Target, a DUF1311 domain-containing protein: MKLNIILSTLLLTVSCAGSAASFDCHRATGTDEKTICTDRQLSELDTEMAIKYHWLKGLAGMGVAGEMEDTQRAWLKKRQSCGSDSACLRTRYRQRIQALDKIYDSIPGPVI

Starting nanobody: QVQLVESGGGLVQAGGSLRLSCAASGRTSSIVRMGWFRQAQGKEREFVATIYLELGFTYYTNSVKGRFTISRDDATNTVYLQMNSLKPEDTAIYYCAANVRLRSPFNFTPGEYDYWGQGTQVTVSS

Folding the sequences together gives this model.
Amino acid sequence: MKLNIILSTLLLTVSCAGSAASFDCHRATGTDEKTICTDRQLSELDTEMAIKYHWLKGLAGMGVAGEMEDTQRAWLKKRQSCGSDSACLRTRYRQRIQALDKIYDSIPGPVI
Amino acid sequence: QVQLVESGGGLVQAGGSLRLSCAASGRTSSIVRMGWFRQAQGKEREFVATIYLELGFTYYTNSVKGRFTISRDDATNTVYLQMNSLKPEDTAIYYCAANVRLRSPFNFTPGEYDYWGQGTQVTVSS
Repeated sequence: MKLNIILSTLLLTVSCAGSAASFDCHRATGTDEKTICTDRQLSELDTEMAIKYHWLKGLAGMGVAGEMEDTQRAWLKKRQSCGSDSACLRTRYRQRIQALDKIYDSIPGPVI
Repeated sequence: QVQLVESGGGLVQAGGSLRLSCAASGRTSSIVRMGWFRQAQGKEREFVATIYLELGFTYYTNSVKGRFTISRDDATNTVYLQMNSLKPEDTAIYYCAANVRLRSPFNFTPGEYDYWGQGTQVTVSS
């Protein structure tokens, strides 16, 4: 009986651009940014980094927060140098997250 | 548990340059932040510059911004203070300081730093 032709036409997947918390994927121009937007693991690392960065910056006064923004821009240039190399990008993100975690972990927790 | 040793102080003419070094030893993997303070004769110890080692964030007191640069050697546990365009007002004992824990993430007063070096004299002649 005739069952073989119908299944071949229904597997079109539309790849939606992923989101990133540190930049707008609809405006992504760098090969690093485009790679992050299409890789779920990298998109999740970007989100984790951005949340931790924003939280830490939120503890700073305006002068310190401004200097933190400059430091973050310098790190983004290092990320950009990875281009489309997903392993390079993962390494950059994990190292950055570890650096942010070291600051977070050094702050005393809630006092008993 | 952490020991800090400064070097590179000395006498220099106004407009000159010096580079201070701070070598950390002991349980150096736990150091989160290092910084430089200075104390002129008859004055309180004041903040100069700090660096968060892994994060790379740096912050400077206004009077040295643009003239002084704090940096870390990736290969060693050494922090530097490059001092350019030195002025007689920069004459002081310079102290290295470090934290393994932060009481407040962005407080740069002397009381917030846990470990201190012995100090190195910088003298800028007019």

The site was mostly helical, with nonpolar target residues L56, L59, A60, V64, M68, L100 and I103 alongside charged E67, R96 and K102. Numbering is sequential along each chain, and residues belong to the binder unless labelled as the target's. All structures and binding effects came from computation rather than experiment.

Initially, CDR1 hydrogen-bonded to target K102, while CDR2 and CDR3 covered the nonpolar surface. Each trial mutated the parent, meaning the best design so far.

## Trial 1: positions 32 and 101

V32->Y + R101->Y replaced a CDR1 valine resting on target K102 and S106, and a CDR3 arginine grazing target S106, I107 and P108. If tested, the variant was expected to fall far behind the parent. It could not be placed reliably on the target, perhaps because one or both rings crowded the area around target S106.

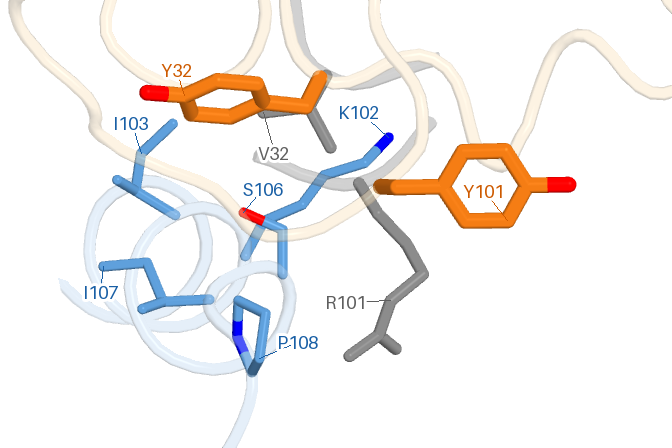
V32->Y + R101->Y overlaid on the parent's pose near target K102, S106 and P108, with old side chains gray, new ones orange and target residues blue. Dashes in these pictures mark polar contacts in a single prediction; the description keeps to bonds found in a majority of the models.

## Trial 2: positions 32, 52 and 57

V32->D + Y52->F + F57->V altered the same valine and two CDR2 aromatics: Y52 lay against target I103, and F57 against target V64, E67, M68 and T71. The prediction was a much worse binder, with no dependable pose. Shrinking F57 or charging position 32 could each have spoiled the packing.

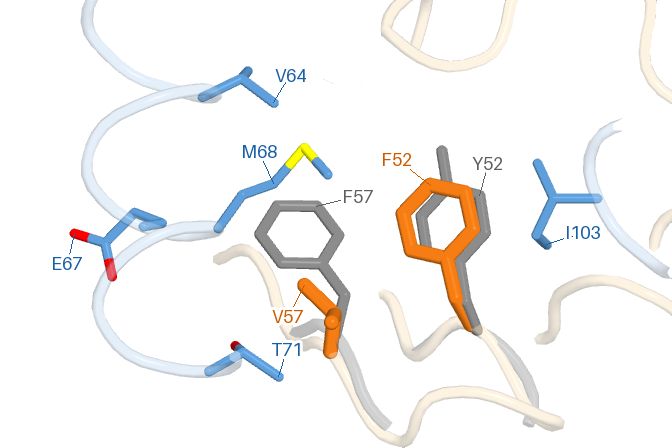
Y52->F + F57->V on the parent's pose, with target V64, E67, M68, T71 and I103.

## Trial 3: positions 55 and 57

L55->N + F57->R changed that phenylalanine and a CDR2 leucine that touched target L100 and hydrogen-bonded through its backbone to target R96. Relative to the parent, this made a far poorer predicted binder. No convincing complex emerged, plausibly because polar side chains were costly to bury against target M68 and L100.

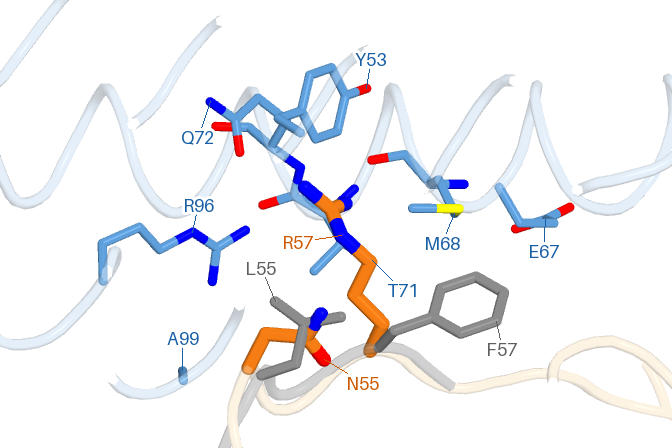
L55->N + F57->R on the parent's pose, near target E67, M68, T71 and R96.

## Trial 4: positions 54, 56 and 114

Before E54->D + G56->N + D114->N, CDR2's E54 leaned on target A99 and K102, G56 brushed target T71, and CDR3's D114 had no lasting contact. In the variant, predicted recognition improved, and it became the parent.

D54 formed a salt bridge with target K102, suggesting that the shorter acid placed its charge better, though no mutation was isolated. V32 and L55 gained packing on target I103, while F108 eased away from target V64.

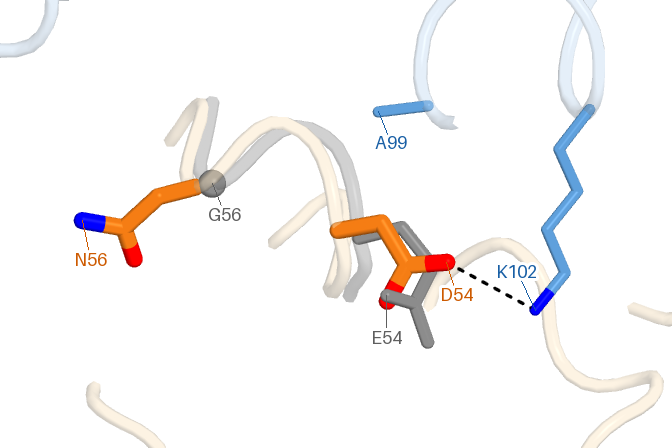
E54->D + G56->N with target A99 and K102.

## Trial 5: positions 54, 55 and 102

D54->S + L55->T + L102->P replaced the salt-bridging aspartate and two leucines. L55 lay against target R96, L100 and I103, while CDR3's L102 touched target S106 and I107 and shared a backbone hydrogen bond with that serine. The modelled complex seemed far more loosely bound, and its pose was uncertain. Lost charge, reduced nonpolar bulk and proline's backbone constraints could all have contributed.

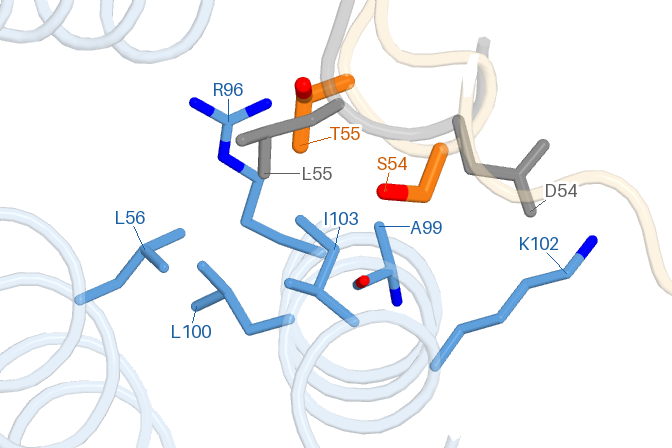
D54->S + L55->T on the parent's pose, near target R96, L100, K102 and I103.

## Trial 6: positions 54 and 106

D54->W + F106->W enlarged the partner of target K102 and the CDR3 ring seated among target L56, L59, A60, V64 and M68. In a test, the variant would be expected to trail the parent.

W106 kept those neighbours and hydrogen-bonded to the backbone of target L56. W54 still packed on target K102, but that lysine lost its salt bridge and its hydrogen bonds to S29 and I31, which may have outweighed the gains.

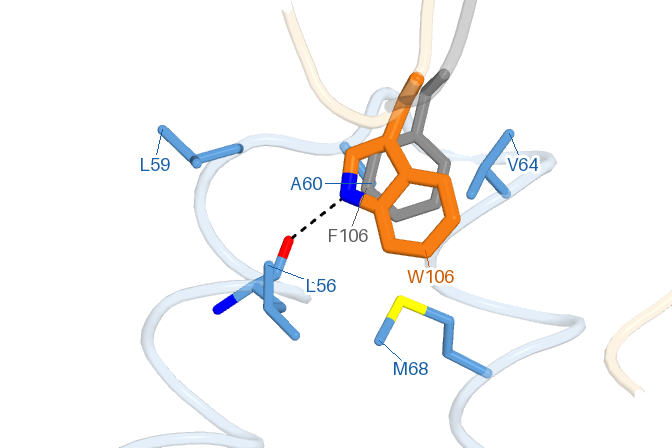
F106->W among target L56, L59, A60, V64 and M68.

## Trial 7: positions 29, 31 and 106

S29->Q + I31->F + F106->L changed both CDR1 residues whose backbones held target K102, along with the same CDR3 ring. The computed verdict was a much worse binder. No trustworthy pose was found; leucine may have underfilled the nonpolar patch, or the larger CDR1 residues may have distorted their loop.

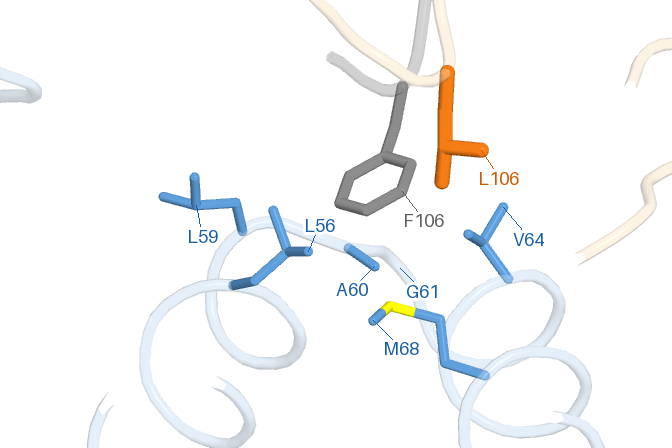
F106->L on the parent's pose, among target L56, L59, A60, V64 and M68.

## Trial 8: positions 32, 56 and 102

In V32->F + N56->G + L102->P, the valine had touched target K102 and I103, the asparagine had skimmed target T71, and the leucine had bonded to the backbone of target S106. Compared with the parent, predicted binding was far poorer.

The nanobody adopted a different pose, with F32 on target H54 and W55, and P102 also on that tryptophan. Bulk at 32 or proline at 102 probably disfavoured the original fit.

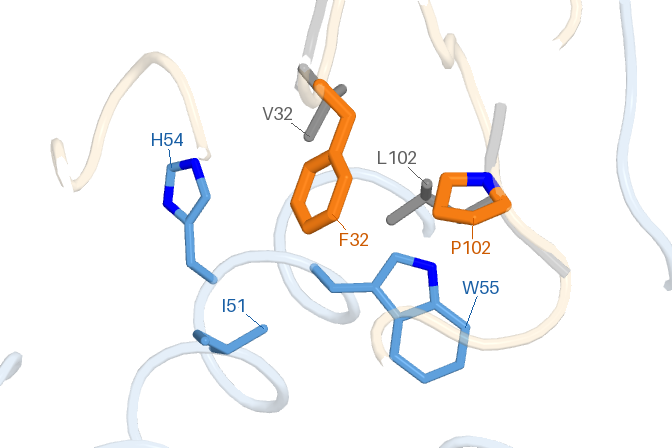
V32->F + L102->P near target I51, H54 and W55, with the parent overlaid on the variant's pose.

## Trial 9: positions 53 and 101

L53->P + R101->Q replaced a CDR2 leucine without steady contact and an arginine just reaching target S106. Modelled recognition was better in this variant, which became the parent.

P53 stayed off the target, Q101 remained marginal, and L55 traded packing on target R96 for target A99. These contacts did not explain the gain, although proline might have steadied CDR2.

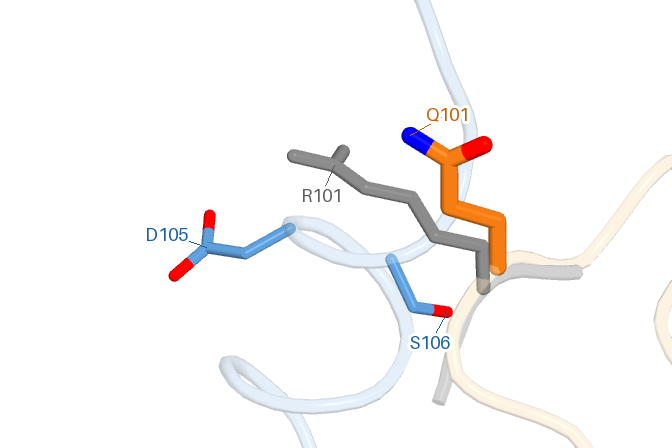
R101->Q beside target D105 and S106.

## Trial 10: positions 29, 56 and 103

S29->L + N56->R + R103->G affected S29's backbone link to target K102 and the light contacts of N56 and CDR3's R103 with target T71 and I107, respectively. With these mutations, the predicted complex seemed much looser.

The pose shifted, none of the new residues held a steady contact, and V32 left target I103 and S106. Altered loop shapes were one possible cause.

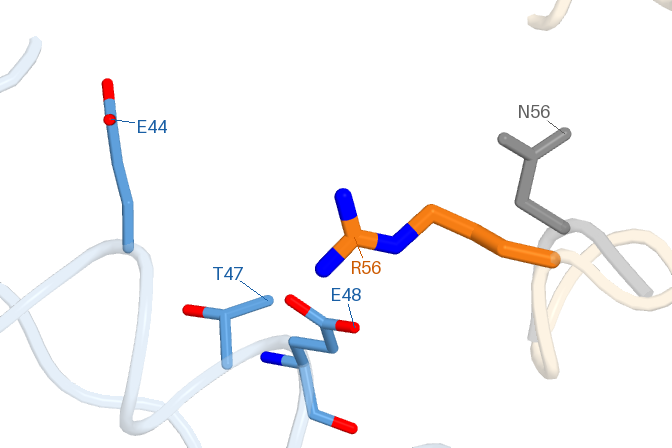
N56->R with target E44, T47 and E48, the parent overlaid on the variant's pose.

## Trial 11: positions 54 and 102

D54->N + L102->N put amides in place of the acid paired with target K102 and the leucine against target S106. If tested, it was expected to finish far behind the parent. Its placement was unresolved. Asparagine could supply neither the charge for a salt bridge nor leucine's nonpolar surface, and either loss might have mattered.

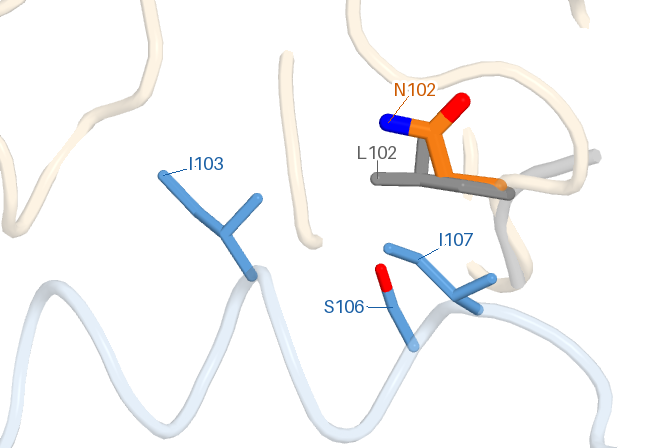
L102->N with target I103, S106 and I107.

## Trial 12: positions 106 and 108

F106->L + F108->A removed two CDR3 rings, the first seated in the patch around target L56 and M68, the second grazing target V64. The forecast was a far weaker binder, lacking a reliable pose. F106's broader contacts made it the likelier cause, consistent with trial 7, but it was never mutated alone.

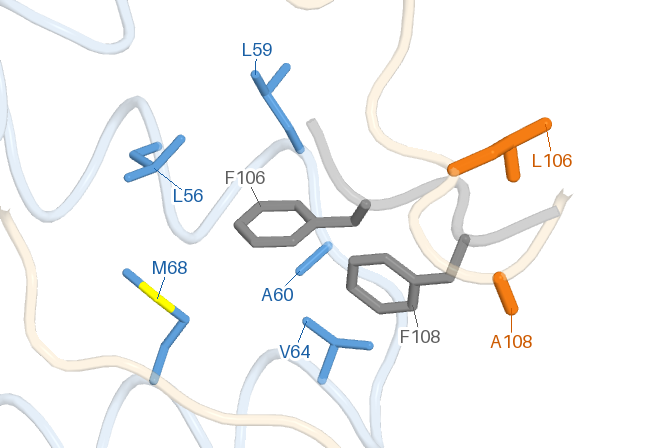
F106->L + F108->A on the parent's pose, near target L56, V64 and M68.

## Trial 13: positions 55 and 56

L55->F + N56->G enlarged the leucine lying on target A99, L100 and I103, and restored glycine beside target T71. Relative to the parent, this made a better predicted binder, and both mutations were carried forward.

F55 kept the backbone bond to target R96 and packed against target Y53, L56, M68, T71, R96, L100 and I103. G56 still only brushed the surface, so the ring probably drove the gain by filling nonpolar space, even as F57 lost target T71 and P105 lost target L59.

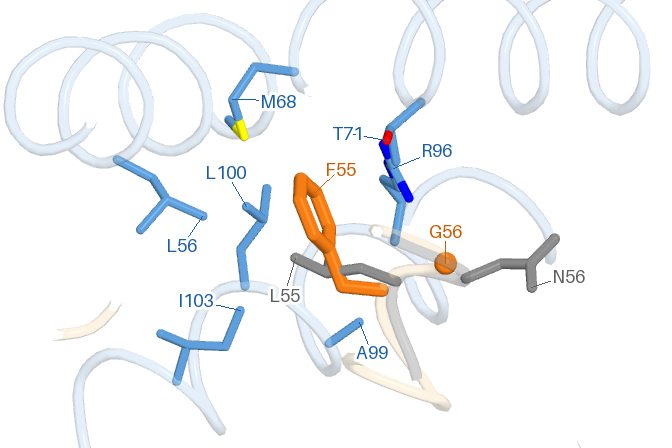
L55->F + N56->G among target L56, M68, T71, R96, L100 and I103.

## Trial 14: positions 102 and 108

L102->V + F108->W shortened the leucine on target S106 and enlarged the ring skimming target V64. Predicted recognition was about equal to that of the parent, which was retained.

V102 lost its packing but kept the backbone bond to target S106, and W108 stayed peripheral. A smaller nonpolar residue apparently sufficed at 102.

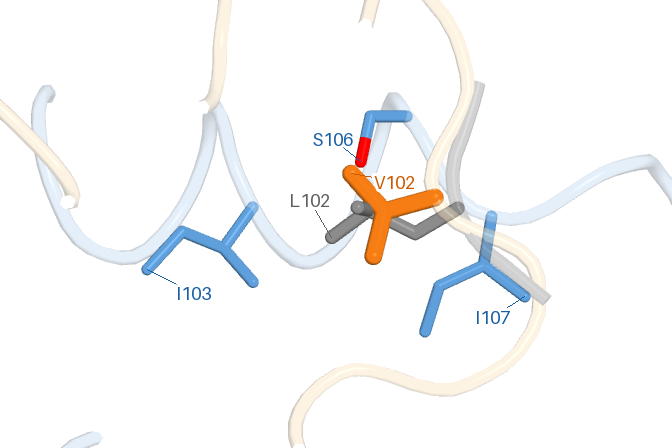
L102->V with target I103, S106 and I107.

## Trial 15: positions 58 and 59

T58->R + Y59->H changed a CDR2 threonine lightly touching target E67 and T71, and a tyrosine resting on target V64 and E67. The modelled complex seemed about as tightly bound, so the parent stayed.

H59 kept that packing and hydrogen-bonded to target E67, while framework K65 lost its salt bridge to the same glutamate. The two effects may have cancelled.

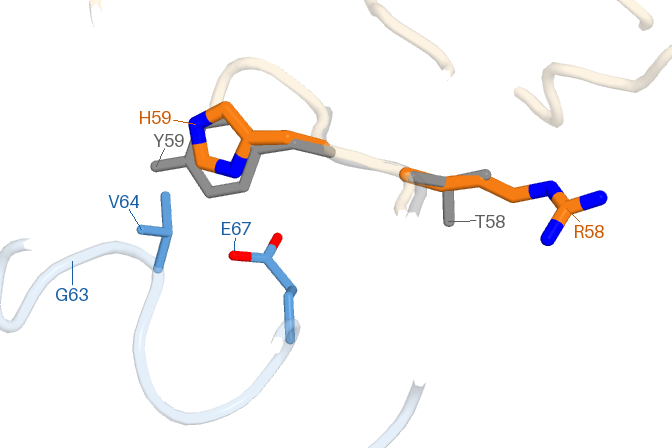
T58->R + Y59->H with target G63, V64 and E67.

## Trial 16: positions 55 and 59

F55->A + Y59->L removed the ring spanning target M68 to I103 and the ring on target V64 and E67. In a test, the variant would be expected to rank far below the parent.

A55 kept only its backbone bond to target R96. Target E67 lost its contacts with binder positions 57, 59 and 65, and F57 now touched target T71 and L100, perhaps moving into the space F55 had vacated.

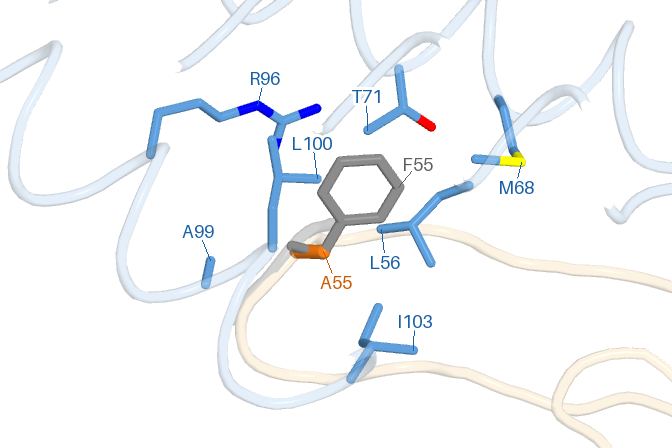
F55->A among target L56, M68, T71, R96, L100 and I103.

## The resulting design

The best design came from trial 13: QVQLVESGGGLVQAGGSLRLSCAASGRTSSIVRMGWFRQAQGKEREFVATIYPDFGFTYYTNSVKGRFTISRDDATNTVYLQMNSLKPEDTAIYYCAANVQLRSPFNFTPGEYNYWGQGTQVTVSS

It carried L53->P + E54->D + L55->F + R101->Q + D114->N, with position 56 back at glycine. Its interface was confidently modelled, and it was predicted to bind far better than the starting nanobody.

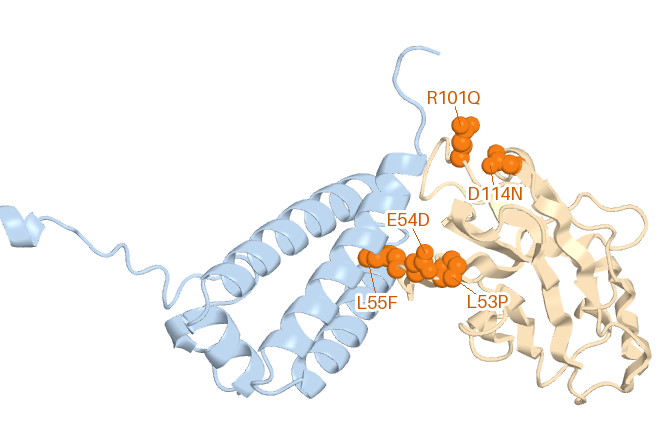
The final complex, with the target pale blue, the binder pale orange and side chains differing from the start as orange spheres.

## What this target wants

Mutations always came in groups, so single-position preferences were inferred. The predictions favoured phenylalanines at 55, 57 and 106, covering the nonpolar surface around target L56, V64, M68, L100 and I103. They also favoured holding target K102 with aspartate at 54 and the backbones of S29 and I31, keeping a compact valine at 32, and using leucine or valine at 102 for the backbone bond to target S106.

Positions 58 and 108 tolerated substitution, and histidine could stand in at 59. The predictions argued against smaller or polar residues in the aromatic core, losing the charge at 54, an aromatic or acid at 32, and proline or asparagine at 102.